Student: The target is an NAD-dependent epimerase/dehydratase domain-containing protein from Pentapetalae.

Target sequence: MLPVLFPPLQYQTLRQALPKDQMMDENCWSDKEYCRATKNWYCLSKTEAESEAWEYAKTSGLDVVTICPSLILGPILHSAVNASSKVLIKLLKEGYESLENKLRHLVDVRDVAEALLLVYEKPEAEGRYICTAYAIRTKDLEEKLRNLYPNYSYPKSFTEEEAGIKLSSEKLQRLGWSYRPLEETLVDSVESYQKTGILD

Starting nanobody: QVQLVESGGGLVQSGDSLRLSCTASGRLSDYVDVGWYRQAPGKRRELVADIDDDGEIDYADSVKGRFTISRDNTKDTVYLQMNSLKPEDTAVYYCNALSRRNGKDYWGKGTQVTVSS

A model of the two together, with the target as the first chain:
């Protein structure tokens, strides 16, 4: 059995695939035709890559399990910043006039690592697993950060909330996966940014 | 030194389209995030759209369905296609890039977009 970690889900490419407030599970895929119509070639290539992996598994008889994480946070080991860390960095640095109060789906890198180990060790692990821990509005995330670190330059306001698509990790949790508290992930992330010089 | 150069702004009428371009002096792959922000008079900058190096895209609610962000790594250029423009879209539009190396934001000089009714 081969665990494969895929890039974060591209759920904003689901054009009218789900009503608002619907829970998105492992049966949901990005819409290739929508990706083509909007010229989102990166989303298209990632969706095609996962599809190719499953086709290969079928024809080869290889036992494949995929882990599909949400935005991955947690301590960084190098000075390099990844795309997922921008969610926190944008809240802490520029003091924007306004940011969108987006529903963010987040997971700690260390909990993703545990998910990979779990699916490797469990013989009953099969198919796709969504790996997400927290669903939080950007405004609420900012409030948690401000309470922990009051001296950074936070946004002035947040625009009106839109209904978001929710992600479910129930399948992974039934396999035995659990995740750490969000505040631990936030503290360890910010501390790593401070140690690497990204933040003061 | 990082330079971001915007182009494509101008004066248009309500309902028109514009396409903004932002060309980076280095490689776009050196940035975890590139995007477009706008600033109306008397306000701080606000997000319009961004696209990260994994291809995840965020749009402000006010532009969803009307604006499309894309990137071309072979030309180190980020585009913002703006359709169905409204007077409320009038602002200076800034290109932004977040450096992978040091976590600093870099900003272009901005390009004016004016939408008359």
């Amino acid at each position: 059995m081969l665990p494969v970690l895929f890039p974060p889900l591209q759920y904003q490419t689901l054009r009218q695939a789900l009503p608002k407030d619907q829970m998105m599970d492992e049966n949901c895929w990005s819409d290739k035709e929508y990706c083509r119509a909007t010229k989102n070639w990166y989303c298209l290539s990632k969706t095609e890559a996962e599809s190719e992996a499953w086709e290969y598994a079928k024809t080869s008889g290889l036992d494949v399990v995929t882990i599909c994480p949400s935005l991955i946070l947690g301590p960084i080991l190098h000075s390099a910043v990844n795309a997922s860390s921008k969610v926190l960095i944008k809240l802490l640095k520029e003091g924007y006039e306004s940011l969108e109060n987006k529903l963010r789906h987040l997971v700690d890198v260390r909990d993703v690592a545990e998910a990979l180990l779990l699916v490797y060790e469990k013989p009953e692990a099969e198919g796709r697993y969504i790996c997400t821990a927290y669903a939080i509005r950007t405004k609420d995330l900012e409030e948690k950060l401000r309470n922990l670190y009051p001296n950074y330059s936070y946004p002035k306001s947040f625009t009106e909330e839109e209904a978001g698509i929710k992600l479910s990790s129930e399948k992974l949790q039934r396999l035995g996966w659990s995740y750490r508290p969000l505040e631990e992930t936030l503290v360890d992330s910010v501390e790593s940014y401070q140690k690497t010089g990204i933040l003061d | 030194q990082v330079q971001l150069v915007e182009s494509g702004g101008g004066l248009v009428q309500s309902g028109d389209s514009l396409r903004l371009s932002c060309t980076a002096s280095g490689r776009l792959s050196d940035y975890v995030d590139v995007g477009w922000y706008r600033q109306a008079p008397g306000k701080r900058r606000e997000l319009v759209a961004d696209i990260d190096d994994d291809g995840e895209i965020d749009y402000a609610d006010s532009v969803k369905g009307r604006f499309t962000i894309s990137r071309d790594n072979t030309k180190d250029t980020v585009y913002l296609q703006m359709n169905s423009l409204k007077p409320e879209d009038t602002a200076v539009y800034y290109c932004n890039a977040l450096s992978r190396r040091n976590g600093k934001d870099y900003w272009g000089k901005g390009t004016q977009v004016t939408v008359s009714s």

All structures and outcomes here are computed predictions, untested by experiment.

The first candidate is D50->G/R101->N. Binder D50 forms salt bridges with target K86 and K90, while R101 grazes target S79. Is this a help, a hindrance, or neither?

Tutor: A predicted hindrance. No reliable binding pose emerges. Removing an acid from beside those lysines is a plausible cause, though R101->N may contribute.

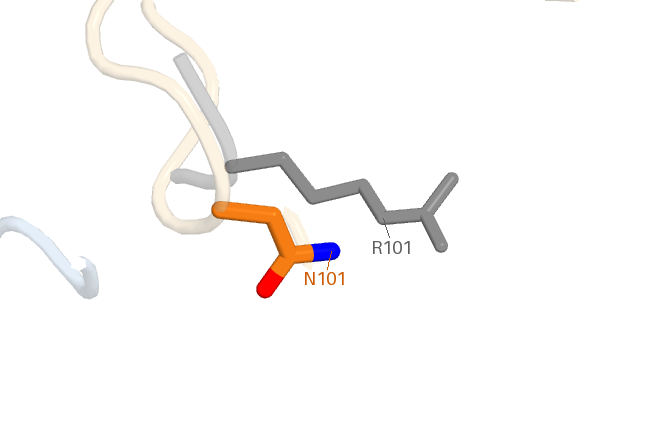
R101->N, with the old side chain gray and the new one orange; target residues, blue in other close-ups, are too distant to draw. Here and below, any dashes link polar atoms that lie close in one sampled model; only those that persist from model to model count as bonds in the text.

Student: Binder R100 makes a backbone-to-backbone hydrogen bond with target V81, and N102 brushes target I198. What is the impact of R100->M/N102->L?

Tutor: Predicted binding strength decreases. Both replacements make the CDR3 loop more hydrophobic, but the binder's placement is too uncertain to show why that fares worse.

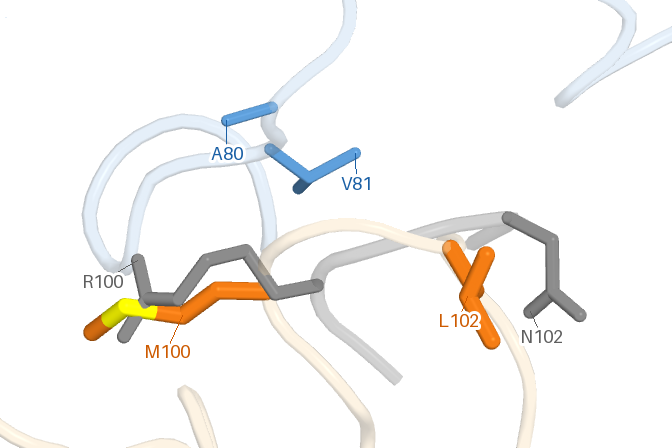
R100->M/N102->L, with target A80 and V81.

Student: Binder G55 lightly touches target Q10, N40 and Y42, and D105 sits near the like-charged target E94. Is G55->P/D105->N worse than the reference, still our starting design?

Tutor: Yes, it is predicted to be worse, with no dependable pose. Neutralizing D105 should ease repulsion, but proline may restrict the CDR2 backbone enough to outweigh that.

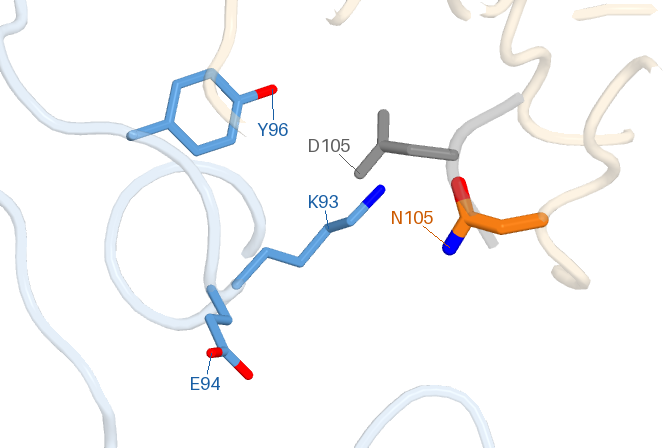
D105->N, with target K93, E94 and Y96.

Student: I only have budget for improvements. Binder V32 rests against target V81 and N82, and N102 skims target I198. Does V32->Y/N102->W qualify?

Tutor: It doesn't; predicted binding goes down. The new contacts are uncertain, though either large ring might crowd a spot that suits a smaller residue.

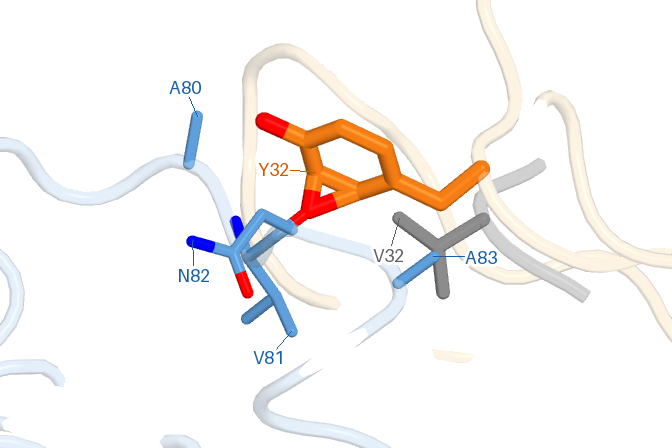
V32->Y, with target A80, V81, N82 and A83.

Student: Binder G55 lies at the edge of target Q10, N40 and Y42, and R100 bonds to the backbone of target V81. Does G55->V/R100->Q strengthen or weaken the complex?

Tutor: It weakens the modelled complex, leaving no trustworthy pose. Position 55 may need glycine's flexibility, or position 100 its arginine; the pairing cannot distinguish these.

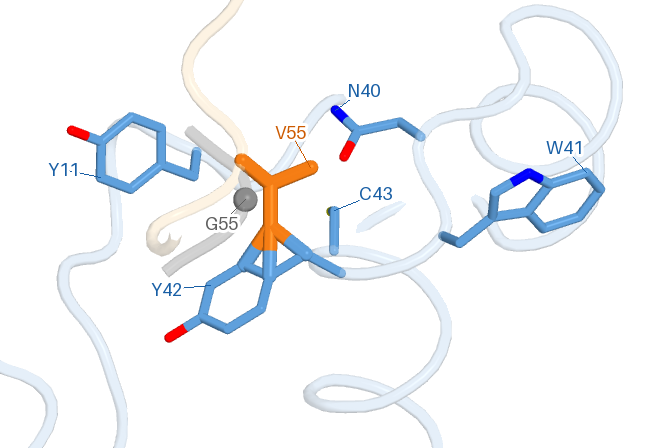
G55->V, with target Y11, N40, W41, Y42 and C43.

Student: Binder D53 only just reaches target Y42 and A83, and K104 grazes target K93. After D53->E/K104->H, how well does it bind?

Tutor: Better than before, by prediction, so this becomes the reference. E53 lies against target A83 and hydrogen-bonds to its backbone, while H104 merely brushes target G197. Elsewhere, binder E56 gains a salt bridge to target K102, and D50 loses its bridge to target K86. Glutamate's longer reach probably helps, although removing a positive charge near target K93 could too.

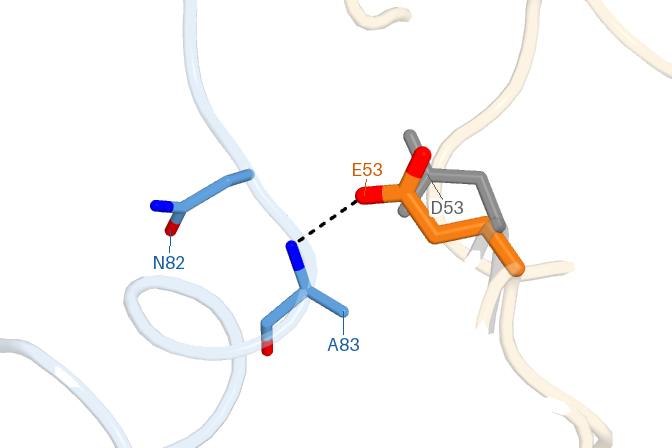
D53->E, with target N82 and A83.

Student: Binder S99 scarcely touches target V81, whose backbone bonds to that of binder R100. What is your verdict on S99->G/R100->S?

Tutor: A hindrance, the predictions say. The binder has no convincing placement. Glycine and serine might loosen the stretch of CDR3 that pairs with the target backbone.

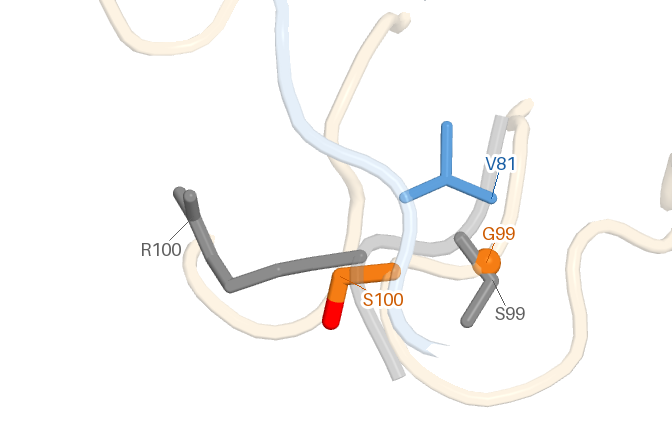
S99->G/R100->S, with target V81.

Student: Binder D54 contacts and hydrogen-bonds to target Y42, and its backbone bonds to target Q10. S99 grazes target V81. Identify the impact of D54->I/S99->A.

Tutor: Computed binding strength increases, and both replacements carry forward. I54 nestles against target Y42 and A83, while A99 still only grazes target V81. Binder V32 gains contact with target K86, and E56 and I57 with target K102, though binder R44 loses contacts with target G95 and E97. A tyrosine ring and an alanine methyl plausibly suit isoleucine better than a charged residue, but A99 may share the credit.

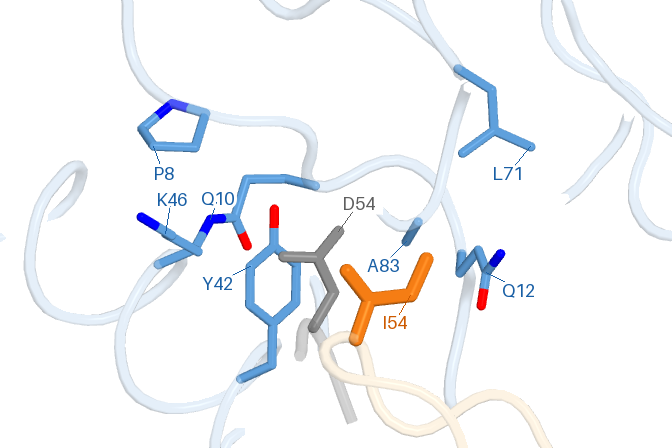
D54->I, with target residues including Q10, Y42, L71 and A83.

Student: Binder E53 sits against target N82 and A83, bonding to the latter's backbone, and R100 bonds to the backbone of target V81. Is E53->W/R100->V worse than the reference?

Tutor: Yes, far worse in the prediction, and without a credible pose. Tryptophan may be too bulky for glutamate's place, and branched valine could disturb the backbone pairing.

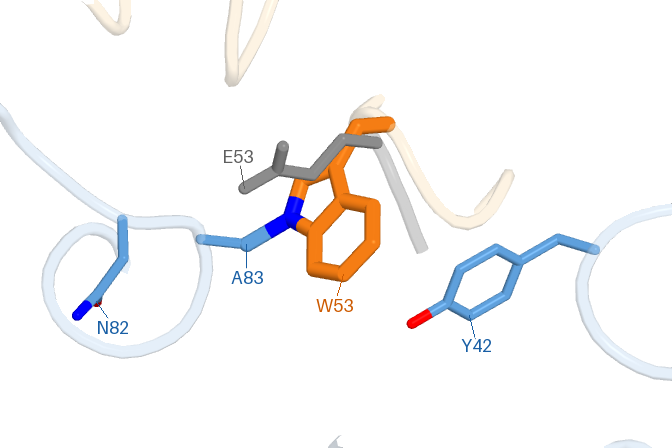
E53->W, with target Y42, N82 and A83.

Student: E53->I/R101->H changes that same glutamate beside target N82 and A83, plus binder R101, which skims target S79 and A80. Does it earn a place in my budget?

Tutor: It doesn't; expected binding falls. I53 hardly reaches target Y42 and A83, the hydrogen bond is gone, and H101 remains peripheral. Binder D52 loses its salt bridge to target K86, although D50 regains one. Position 53 seems to favor a long polar side chain, even though its neighbor accepts isoleucine.

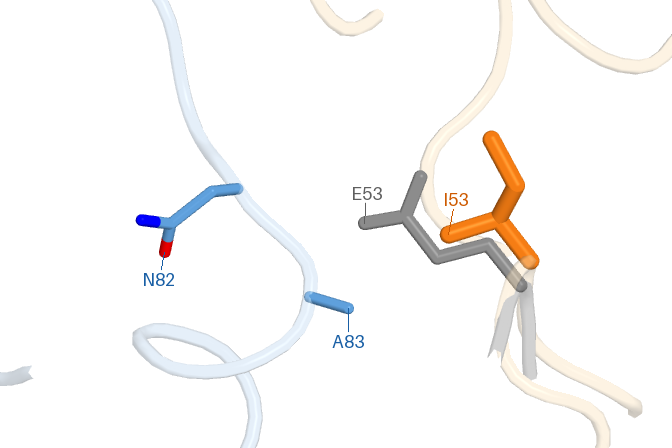
E53->I, with target N82 and A83.

Student: Target K93 hydrogen-bonds to the backbone of binder G103 and forms a salt bridge with binder D105. Does G103->D/D105->N strengthen or weaken the complex?

Tutor: It is predicted to weaken it greatly, and no clear pose remains. Asparagine cannot keep the salt bridge, and aspartate may disfavor a loop shape that glycine allows.

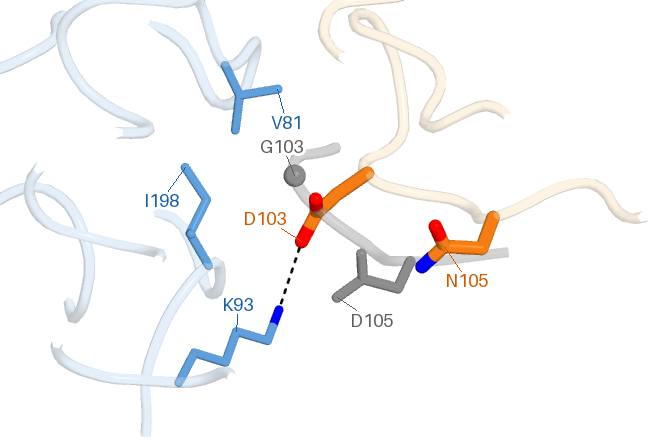
G103->D/D105->N, with target V81, K93 and I198.

Student: Binder E56 rests on target K102 and forms salt bridges with it and target R104. Binder H104 brushes target K93 and G197. After E56->L/H104->T, how well does it bind?

Tutor: Much less well, according to the predictions. L56 leans on target Q10 instead, and T104 makes no consistent contact. Binder D58 also loses its salt bridge to target K90. The likeliest explanation is that leucine cannot complement this positive patch, though T104's effect isn't isolated.

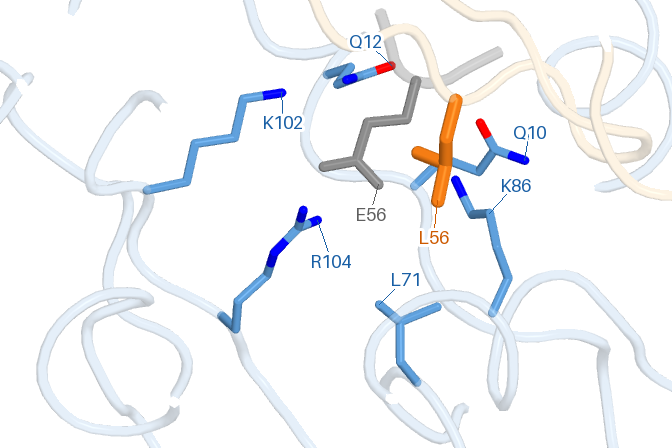
E56->L, with target residues including Q10, K102 and R104.

Student: Binder I54 lies against target Y42 and A83, and the G103 backbone bonds to target K93. Is I54->V/G103->D a help, a hindrance, or neither?

Tutor: A large predicted hindrance, with no reliable placement. Both candidates carrying G103->D fare badly, which casts suspicion on it, but the shorter valine may also cover less of the target.

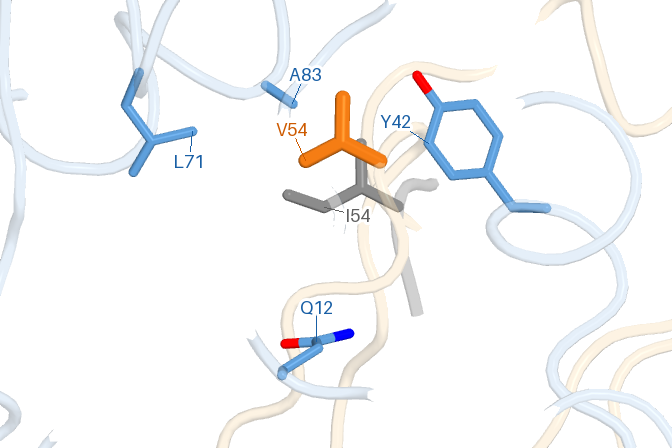
I54->V, with target Q12, Y42, L71 and A83.

Student: Binder D58 forms salt bridges with target K90 and K102 but sits near the negative target E100. Binder L98 presses against target K86. What does D58->Y/L98->M do to binding strength?

Tutor: Modelled binding strength increases, making this the reference. The pose shifts: Y58 lies against target Y96 and L99 and hydrogen-bonds to the backbone of target E97, while M98 keeps the contact with target K86. Binder D50 takes over from Y37 in contacting and bonding to target Y96, though binder D61 now approaches the like-charged target E97. Aromatic packing and relief from repulsion at position 58 may outweigh the lost salt bridges, with methionine possibly contributing.

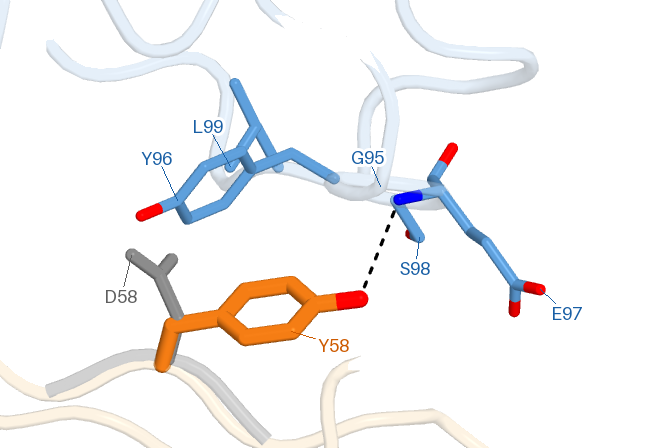
D58->Y, with the old binder laid onto the new pose, beside target G95, Y96, E97, S98 and L99.

Student: Binder D33 has a salt bridge with target K86, and G103 now lightly touches target V81 and I198. Is D33->Q/G103->F worse than the reference?

Tutor: Yes, predicted binding is far worse. Q33 hydrogen-bonds to target K86 and Y96, and F103 covers target A80, V81, T196 and I198. But the salt bridge disappears, binder M98 loses its packing against target K86, and R100 loses a hydrogen bond to target V81. The added contacts apparently cannot repay the loss of the charge, the glycine, or both.

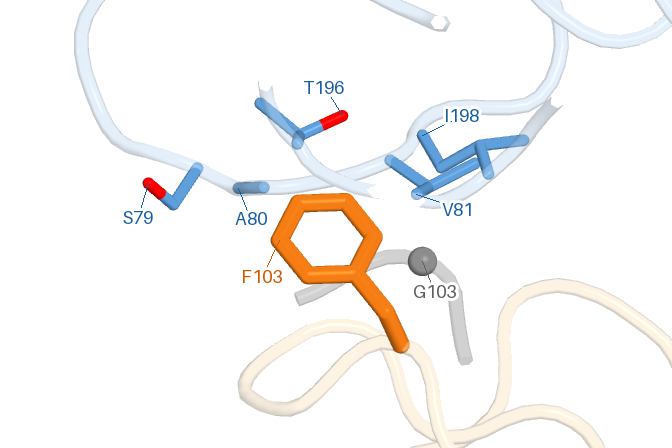
G103->F, with target S79, A80, V81, T196 and I198.

Student: Binder I54 still sits on target Y42 and A83, while R101 has no lasting contact. Does I54->L/R101->K qualify for my budget?

Tutor: It doesn't; predicted binding is about flat, so the reference stays. L54 meets the same target residues, and K101 just grazes target A80. Both replacements preserve the chemistry, which probably explains the tolerance.

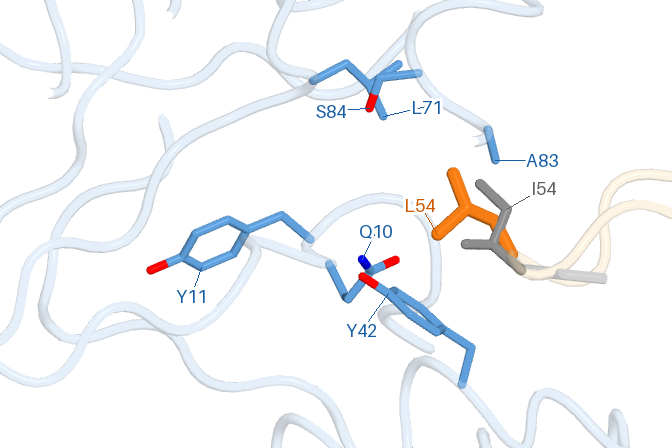
I54->L, with target residues including Y42, L71 and A83.

Student: Which design comes out best overall?

Tutor: The one carrying D53->E/D54->I/D58->Y/L98->M/S99->A/K104->H. It is predicted to bind far better than the start, with a confidently modelled interface.

Final sequence: QVQLVESGGGLVQSGDSLRLSCTASGRLSDYVDVGWYRQAPGKRRELVADIDEIGEIYYADSVKGRFTISRDNTKDTVYLQMNSLKPEDTAVYYCNAMARRNGHDYWGKGTQVTVSS

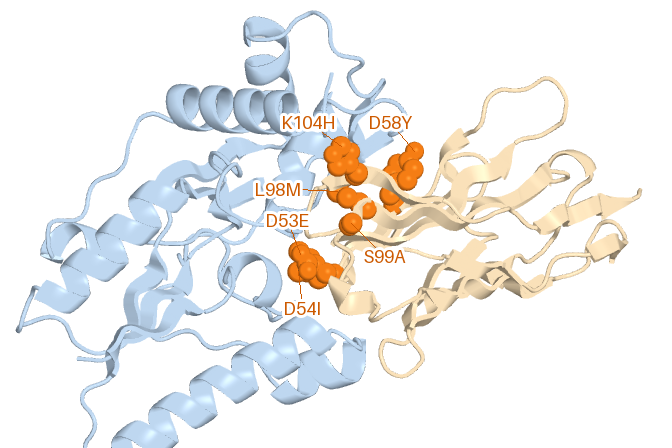
The final complex, with the target pale blue, the binder pale orange, and side chains that differ from the start as orange spheres.

Student: So what does this target want from a binder?

Tutor: The predictions favor acids facing its positive residues: binder D33 at target K86, E56 at target K102 and R104, and D105 at target K93. They also favor a long polar E53 reaching the backbone of target A83.

Alongside these, they favor nonpolar packing: isoleucine or leucine at binder position 54 against target Y42 and A83, and tyrosine at 58 against target Y96 and L99. Binder V32 and M98 rest on target K86, binder L47 and D50 meet target Y96, and R100 pairs its backbone with target V81.

They argue against neutralizing those acids, putting hydrophobic residues at binder position 53, or replacing binder G55, R100 or G103, even when a larger side chain adds contacts. Since every candidate pairs two replacements, each single-position preference remains an inference.